An antibody Fv against a Gracilimonas response regulator

The site on this response regulator transcription factor from Gracilimonas sp. mixes charged helix faces with loops bearing leucines and threonines. A binder has to cover the greasy side chains without stranding the polar groups beside them. All structures and binding outcomes here are model predictions, not measurements.

The target, possibly one domain of the protein: MDLDKLKTLSGREIEVLKLVAAMKTSAEIAESLLLTPKTVENHRGCIAKKLDLKGNNSVLRYAVKYRTEIKNFTIRPK

The starting Fv: VH: QVQLVESGGGVVQPGRSLRLSCAASGFTSSNYTMHWVRQAPGKGLEWVAVMFNITELEDYVDSVKGRFTISRDNSKNTLYLQMNRLRAEDTAVYYCARPQRVRDSSGGSPEVYFTLVWGQGTTVTVSS VL: DIQMTQSPSSLSASVGDRVTITCRASQGVDDEFGWYQQKPGKAPKRLIYATDKLESGVPSRFSGSGSGTEFTLTISSVQPEDFVTYYCLQGYDTSLTFGGGTKVEIK

Here is the predicted structure of the unmutated complex.
């Protein structure tokens, strides 16, 4: 887990990542954050890019792998 | 019915402090991302601060970082903006704002869209 | 931060004119975009959400269009009560960003 890359995530991206780690779908995340599912998918794409993740469902696989660390992760968004 | 009521504005000298309050009713404020937005006399709207509902992280416009602190008291259902070391350029009407869920069922399933509910504002005047 | 460039900053129109106001975002904001109206001494009033969806109770002469980075508010036939200030807003990112405003003035 690359902490320098995680620090590049926006506050919205951190919220999305934590909800993916909680096994929420993009539709459920959109409901929780009052966004559209399309916007949630775009944030997931941005997370994958910033974390240099590859392949299908890369953000989900990453979030499952580091679930405990992501749950406890605290970064001030900038 | 959803309502946001700001209070705590007033006239103060530069360098002084004020705490603004935003009393929420009709919803639980800790379930929503909450914002402060301001408008200087004759100027446009400027976002000031946010408190996220899930992470409870805070963020601020650069001009107020280190001087302003957003906070929440869940027992009072109230959002606060602590404003320290006030400057003349902080003179504005301050609004609190909340995302609002708008459902559109025209496509068979309700879609949830972003919009804002605003309070009526409280006026802060910082005069030298 | 997402920059919102609203134009024009002011315009003059006569009652019955078609008025067009534009906002450009520095990056894509999807449909997390809306238009607000503000009368003097009042809080902003919601007009348009999700790019093109009309808020309940807003007259049908108001419409929104655009996508991604370029958005337009149109008033098909300006009425006397419409000579006020308009703002665009993006809610895609965590810091809300408003356009600089457009004051619509009677000619």

Numbering is sequential along each chain, not by an antibody scheme. Each mutant is built on the best design so far, the incumbent, and compared with it.

The first mutant combines heavy-chain E58Y with light-chain Y92R and D93V. Y92 rests against target T39 and H43, its backbone hydrogen-bonding to H43, while E58 grazes target R76 and P77, and D93 target S10 and R12. The set is computed to be unfavorable, with no reliable placement. Trading an aromatic ring and acids for arginine and uncharged groups may suit this arginine-bearing surface poorly, but no swap is isolated.

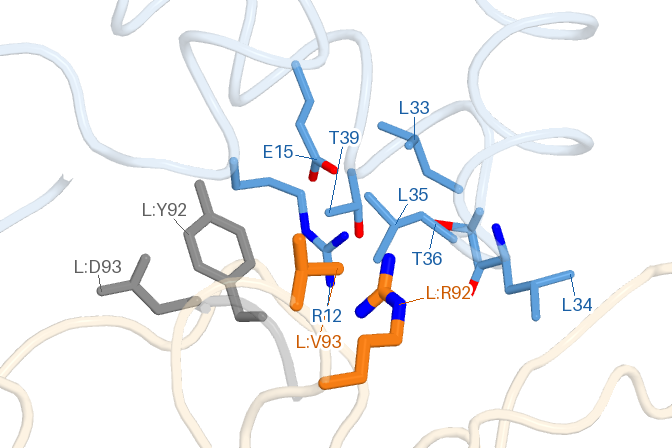
Light-chain Y92R and D93V, laid onto the earlier pose, near target R12, L35 and T39, with old side chains gray, new ones orange and target residues blue. Each close-up shows one of several predicted models, with close polar atoms joined by dashes; the text goes by what most predictions agree on, which may be fewer bonds.

Heavy-chain I54V comes with light-chain G91E and Y92R. I54 lies against target L19 and L33, G91 skims target R12 and L35, and Y92 covers target T39 and H43. This mutant is computed to be unfavorable, and its docking is uncertain. The recurring Y92R is a suspect, though a glutamate replacing glycine could also crowd the loop.

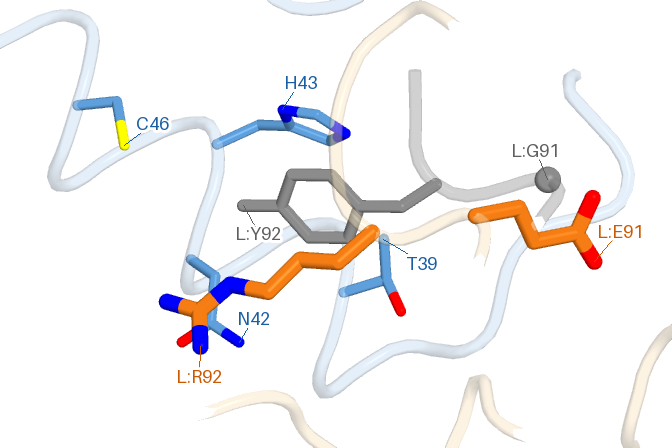
Light-chain Y92R and G91E with target T39, N42, H43 and C46.

Light-chain E32N shortens a CDR-L1 residue that contacts target L35 and hydrogen-bonds to T39 and to both the side chain and backbone of T36. The swap is computed to be neutral and is not kept. Asparagine retains only the bond to target T39, so the fuller network appears dispensable here.

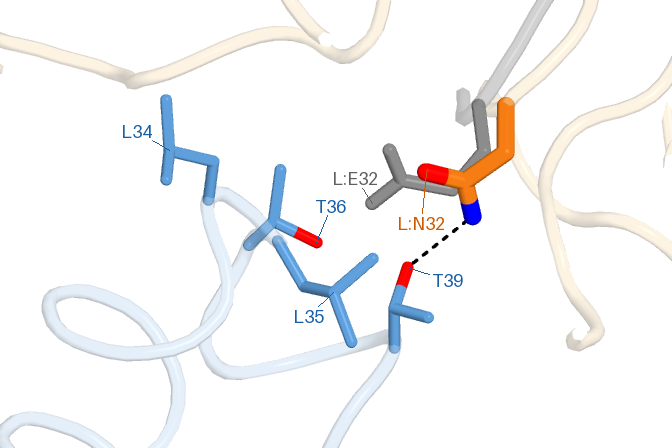
Light-chain E32N beside target L34, L35, T36 and T39.

Heavy-chain V112P alters a CDR-H3 valine that leans on target L34. The result is computed to be neutral, and the incumbent stays. Proline only brushes target L35, T36 and P37, suggesting that this valine's contact contributes little.

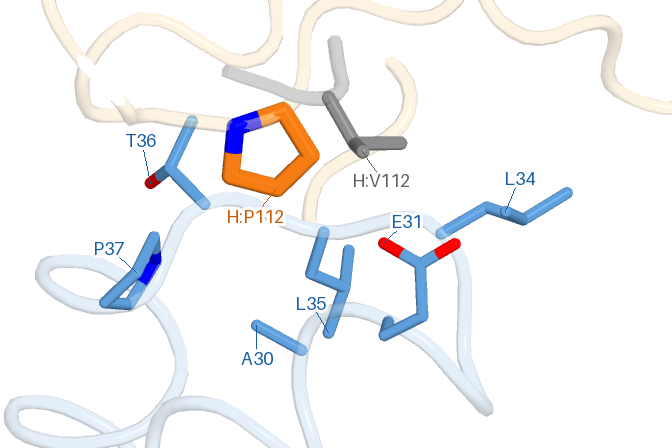
Heavy-chain V112P near target L34, L35, T36 and P37.

Light-chain T94D replaces a CDR-L3 threonine that sits against target G11 and R12. It is computed to be favorable and gives a new incumbent. The aspartate only grazes target S10, G11 and R12, so contacts do not explain the gain. Attraction to the arginine is possible, but no salt bridge appears.

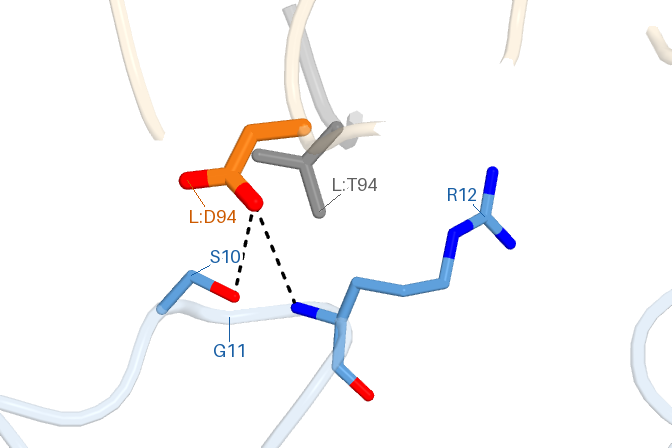
Light-chain T94D by target S10, G11 and R12.

Heavy-chain N31K, N53S and L57F come together. N31 has no lasting target contact, N53 skims target E15, S32 and L33, and L57 nestles against target I14 and I75. The combination is computed to be neutral and is set aside. K31 stays clear, the S53 backbone bonds to target E15, and F57 meets target T74 and I75, perhaps exchanging one hydrophobic fit for an equivalent one.

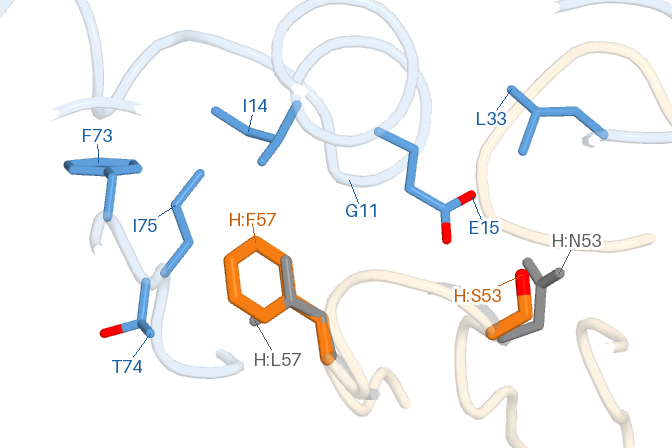
Heavy-chain L57F and N53S with target I14, E15, T74 and I75.

Another heavy-chain mutant carries Y32L, E111K and Y113H. Y32 touches target L34, Y113 touches target T36, and E111 has no regular partner. These swaps are computed to be neutral and are dropped. Leucine still covers target L34, while H113 and K111 make no consistent contact, which implies that neither tyrosine is essential.

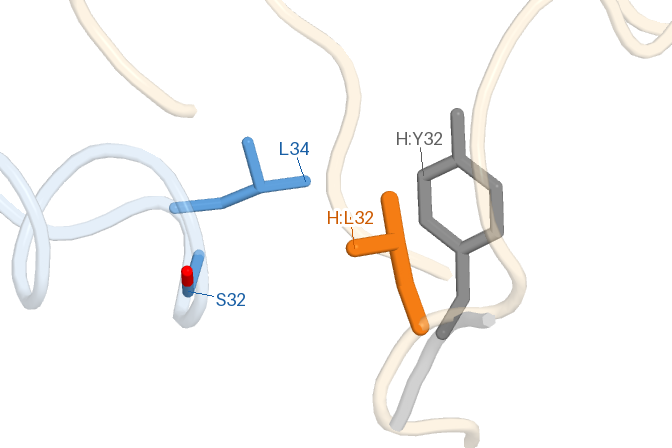
Heavy-chain Y32L next to target S32 and L34.

Light-chain G91Y puts a large ring on a glycine that just reaches target R12 and L35. The swap is computed to be unfavorable, and the complex has no dependable arrangement. In this incumbent, the loop may lack room for the ring or need glycine's flexibility.

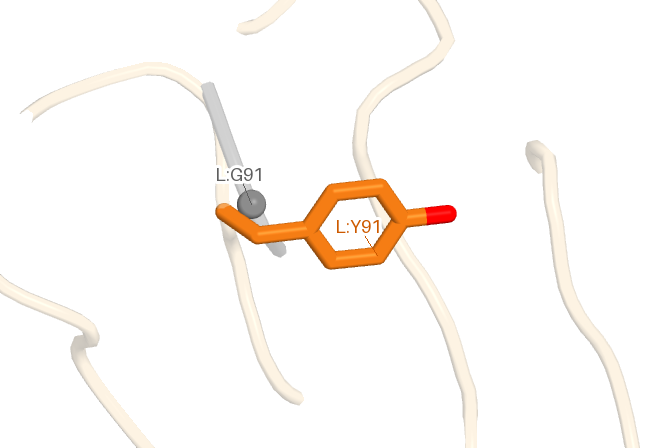
Light-chain G91Y, with no target residue close enough to be drawn.

Heavy-chain F52T and I54V join light-chain D94S. F52 lies over target G11 and E15. I54 now contacts target E15 and L19, with a backbone bond to E15, and D94 grazes target S10, G11 and R12. Together they are computed to be favorable, and the mutant becomes the incumbent. T52 keeps the contact with target E15, V54 keeps L19, and S94 lightly meets G11, R12 and E15. Light-chain D93 gains a hydrogen bond to the target R12 backbone. Smaller side chains may let the loops settle against this helix, and removing an acid near E15 may help, but the credit cannot be divided.

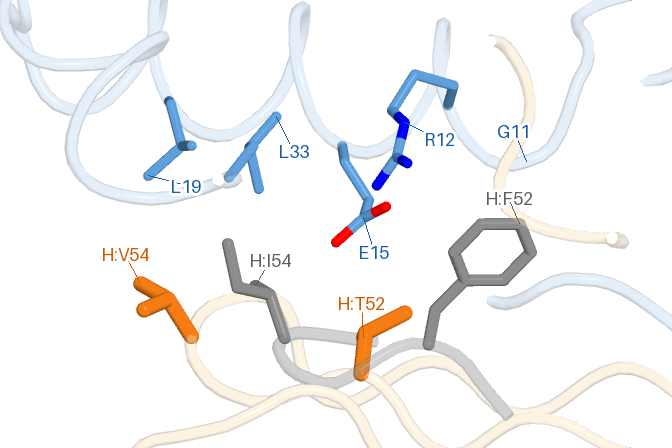
Heavy-chain I54V and F52T facing target G11, E15, L19 and L33.

Heavy-chain Q100E and E111I are combined with light-chain G91Y. Q100 skims target L34, E111 is out of contact, and the G91 backbone now bonds to target R12. This set is computed to be favorable and is carried forward. The swapped positions keep their contact patterns. Elsewhere, heavy-chain F114 comes onto target L34 as heavy-chain Y32 leaves it, and heavy-chain V54 loses target L19. Since G91Y was unfavorable alone on an earlier incumbent, its effect seems to depend on its surroundings, perhaps through repacking between the CDR3 loops.

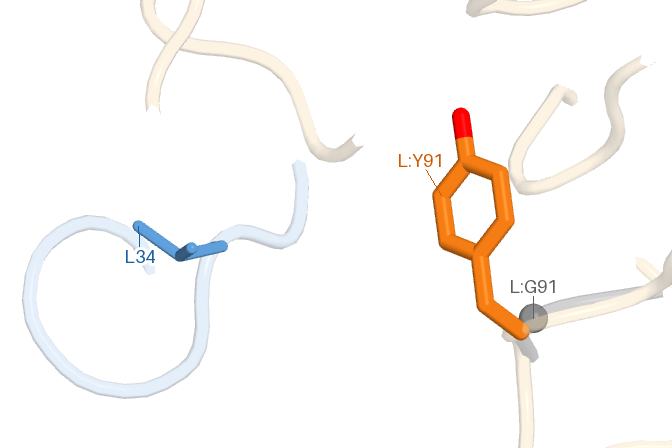
Light-chain G91Y with target L34.

The heavy chain next takes N31K, T33S and R101L. N31 and T33 have no persistent target contacts, whereas R101 forms a salt bridge with target E31, bonds to its backbone and lies along L34. The mutant is computed to be strongly unfavorable. L101 still touches target L34 but cannot make the polar bonds, and K31 and S33 stay clear. Losing the charge pair is the likeliest cause, as N31K appeared in a neutral set, though T33S is not excluded.

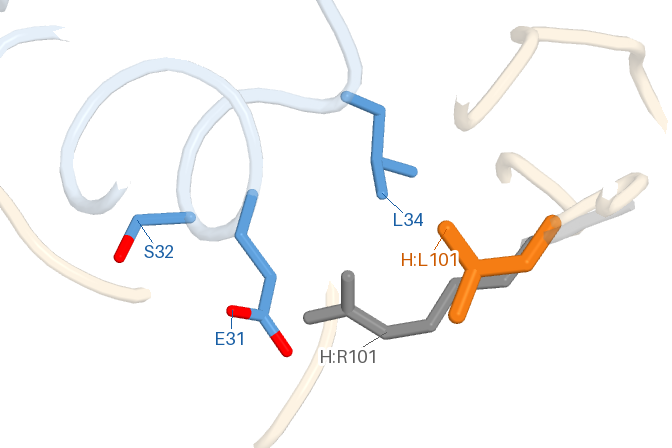
Heavy-chain R101L beside target E31, S32 and L34.

Heavy-chain E58I, R103T and L116A follow. E58 now has a salt bridge to target R76, R103 grazes target E31, and L116 makes no stable target contact. The outcome is computed to be strongly unfavorable. I58 merely brushes target I75, T103 and A116 are out of contact, and heavy-chain L57 slides from target I14 and K18 to G11. The lost bridge may matter, or alanine may weaken support at the base of CDR-H3.

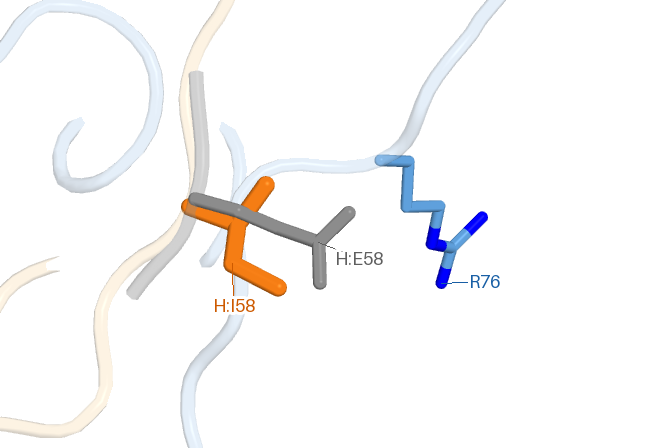
Heavy-chain E58I near target R76.

Heavy-chain N31K and L57F return alongside Y32S. Neither N31 nor Y32 now holds onto the target, and L57 contacts target I14, K18 and I75. The mutant is computed to be neutral and is not adopted. K31 and S32 remain free, F57 shifts to target G11, I14 and E15, and heavy-chain T52 gains a bond to E15. This patch seems to accept either hydrophobic shape.

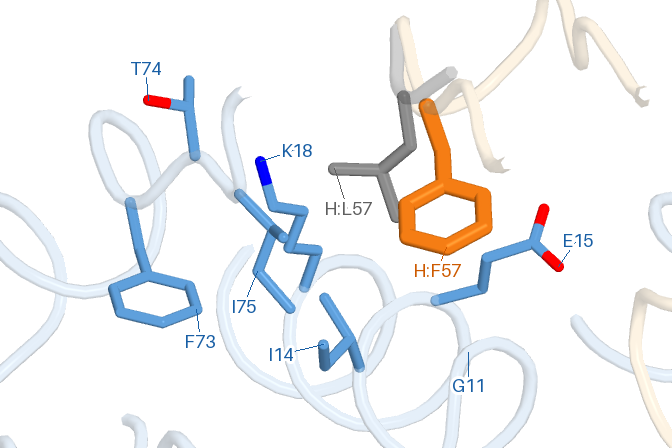
Heavy-chain L57F against target G11, I14, E15 and K18.

Heavy-chain E58I and R103T are paired with light-chain S94T. E58 bridges to target R76, R103 skims target E31, and S94 is loosely near target G11, R12 and E15. This combination is computed to be neutral, leaving the incumbent in place. I58 and T103 are disengaged, while T94 presses on target G11 and bonds to E15 and the R12 backbone. Either these bonds offset the lost bridge, or L116A caused much of the earlier drop.

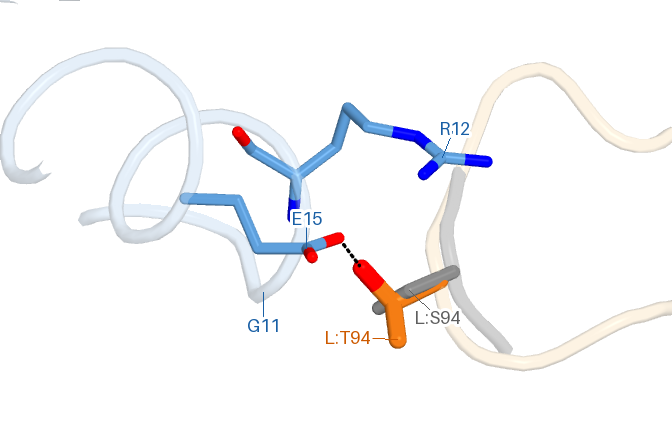
Light-chain S94T with target G11, R12 and E15.

Light-chain D93A removes a carboxylate from a residue hydrogen-bonded to the target R12 backbone. The swap is computed to be unfavorable. Alanine scarcely reaches R12, and more distant contacts go too, including the bond from heavy-chain R101 to the target E31 backbone. The aspartate probably helps set the orientation of the whole Fv.

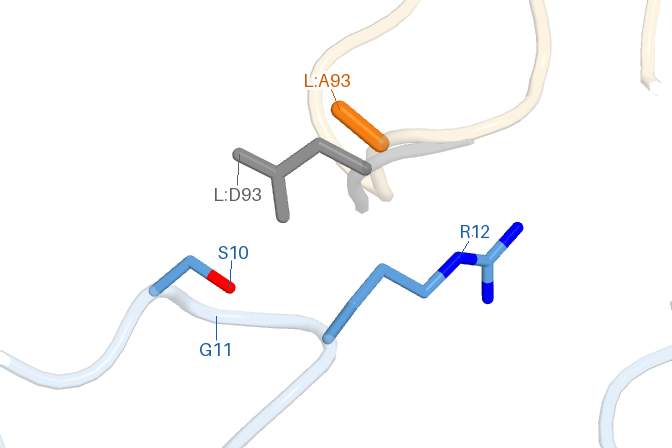
Light-chain D93A by target S10, G11 and R12.

Heavy-chain P99L and R101Y accompany light-chain Y92L. P99 grazes target L34, and R101 holds target E31 and L34. Y92 covers target T39 and H43, with backbone bonds to R12 and H43. These swaps are computed to be strongly unfavorable, and no trustworthy binding geometry emerges. Removing the salt bridge, the aromatic ring and a loop-stiffening proline together offers several plausible causes.

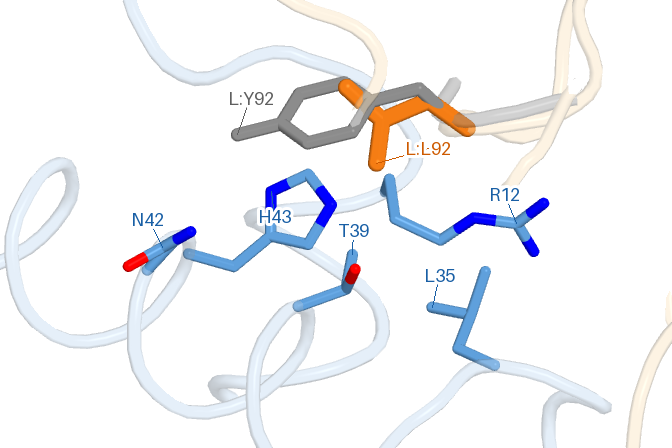
Light-chain Y92L, laid onto the earlier pose, among target R12, T39, N42 and H43.

Heavy-chain E58V and F114W come with light-chain E32Q. E58 pairs with target R76, F114 rests on target L34, and E32 contacts target L35 while bonding to T36 and T39. The set is computed to be strongly unfavorable. V58 loses the bridge, W114 stays on target L34, and Q32 only skims target L34, L35, T36 and T39. E32N and a set containing E58I were neutral, so the losses may compound, or tryptophan may be too bulky.

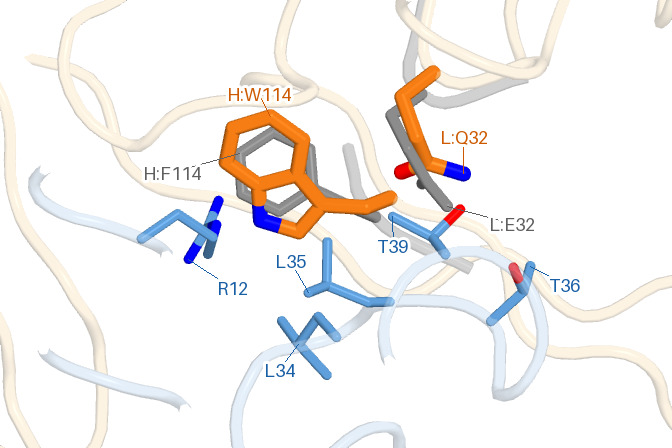
Light-chain E32Q and heavy-chain F114W around target L34, L35, T36 and T39.

The best design carries heavy-chain F52T, I54V, Q100E and E111I with light-chain G91Y and T94S, the latter reached by way of aspartate. It is predicted to bind far better than the start, with moderate confidence in the interface.

Its sequence: VH: QVQLVESGGGVVQPGRSLRLSCAASGFTSSNYTMHWVRQAPGKGLEWVAVMTNVTELEDYVDSVKGRFTISRDNSKNTLYLQMNRLRAEDTAVYYCARPERVRDSSGGSPIVYFTLVWGQGTTVTVSS VL: DIQMTQSPSSLSASVGDRVTITCRASQGVDDEFGWYQQKPGKAPKRLIYATDKLESGVPSRFSGSGSGTEFTLTISSVQPEDFVTYYCLQYYDSSLTFGGGTKVEIK

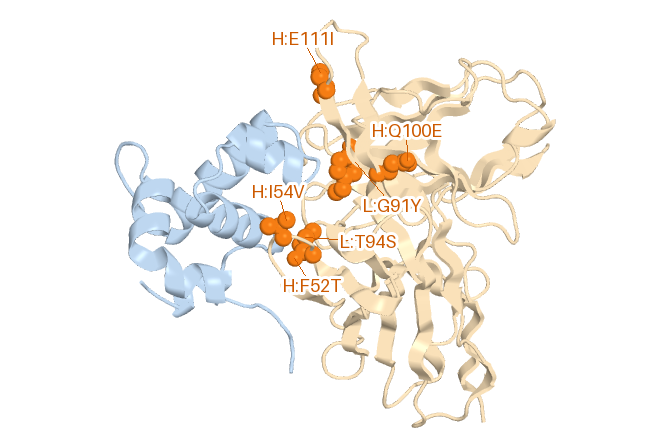
The whole final complex, with the target pale blue, the binder pale orange and side chains that differ from the start as orange spheres.

The predictions favor an arginine at heavy-chain 101 to pair with target E31, and hydrophobic cover for target L34, supplied here by heavy-chain V112 and F114. Along the helix from target G11 to L19, they favor compact heavy-chain residues: T52 and V54, T55 bonding to target E15, and leucine or phenylalanine at 57. In the light chain they favor D93 at the target R12 backbone, a small polar residue at 94, and Y92 over target T39 and H43, although Y92 is never swapped alone. Light-chain D30 and E32 provide hydrogen bonds to the target T36, T39 and N42 patch, with asparagine tolerated at 32.

The predictions argue against stripping the polar groups from heavy-chain 101 or light-chain 93. Less firmly, they argue against shrinking heavy-chain L116, or giving up the heavy-chain E58 bridge to target R76 without compensation. Tyrosine at light-chain 91 is supported only together with the swaps that accompany it in the best design.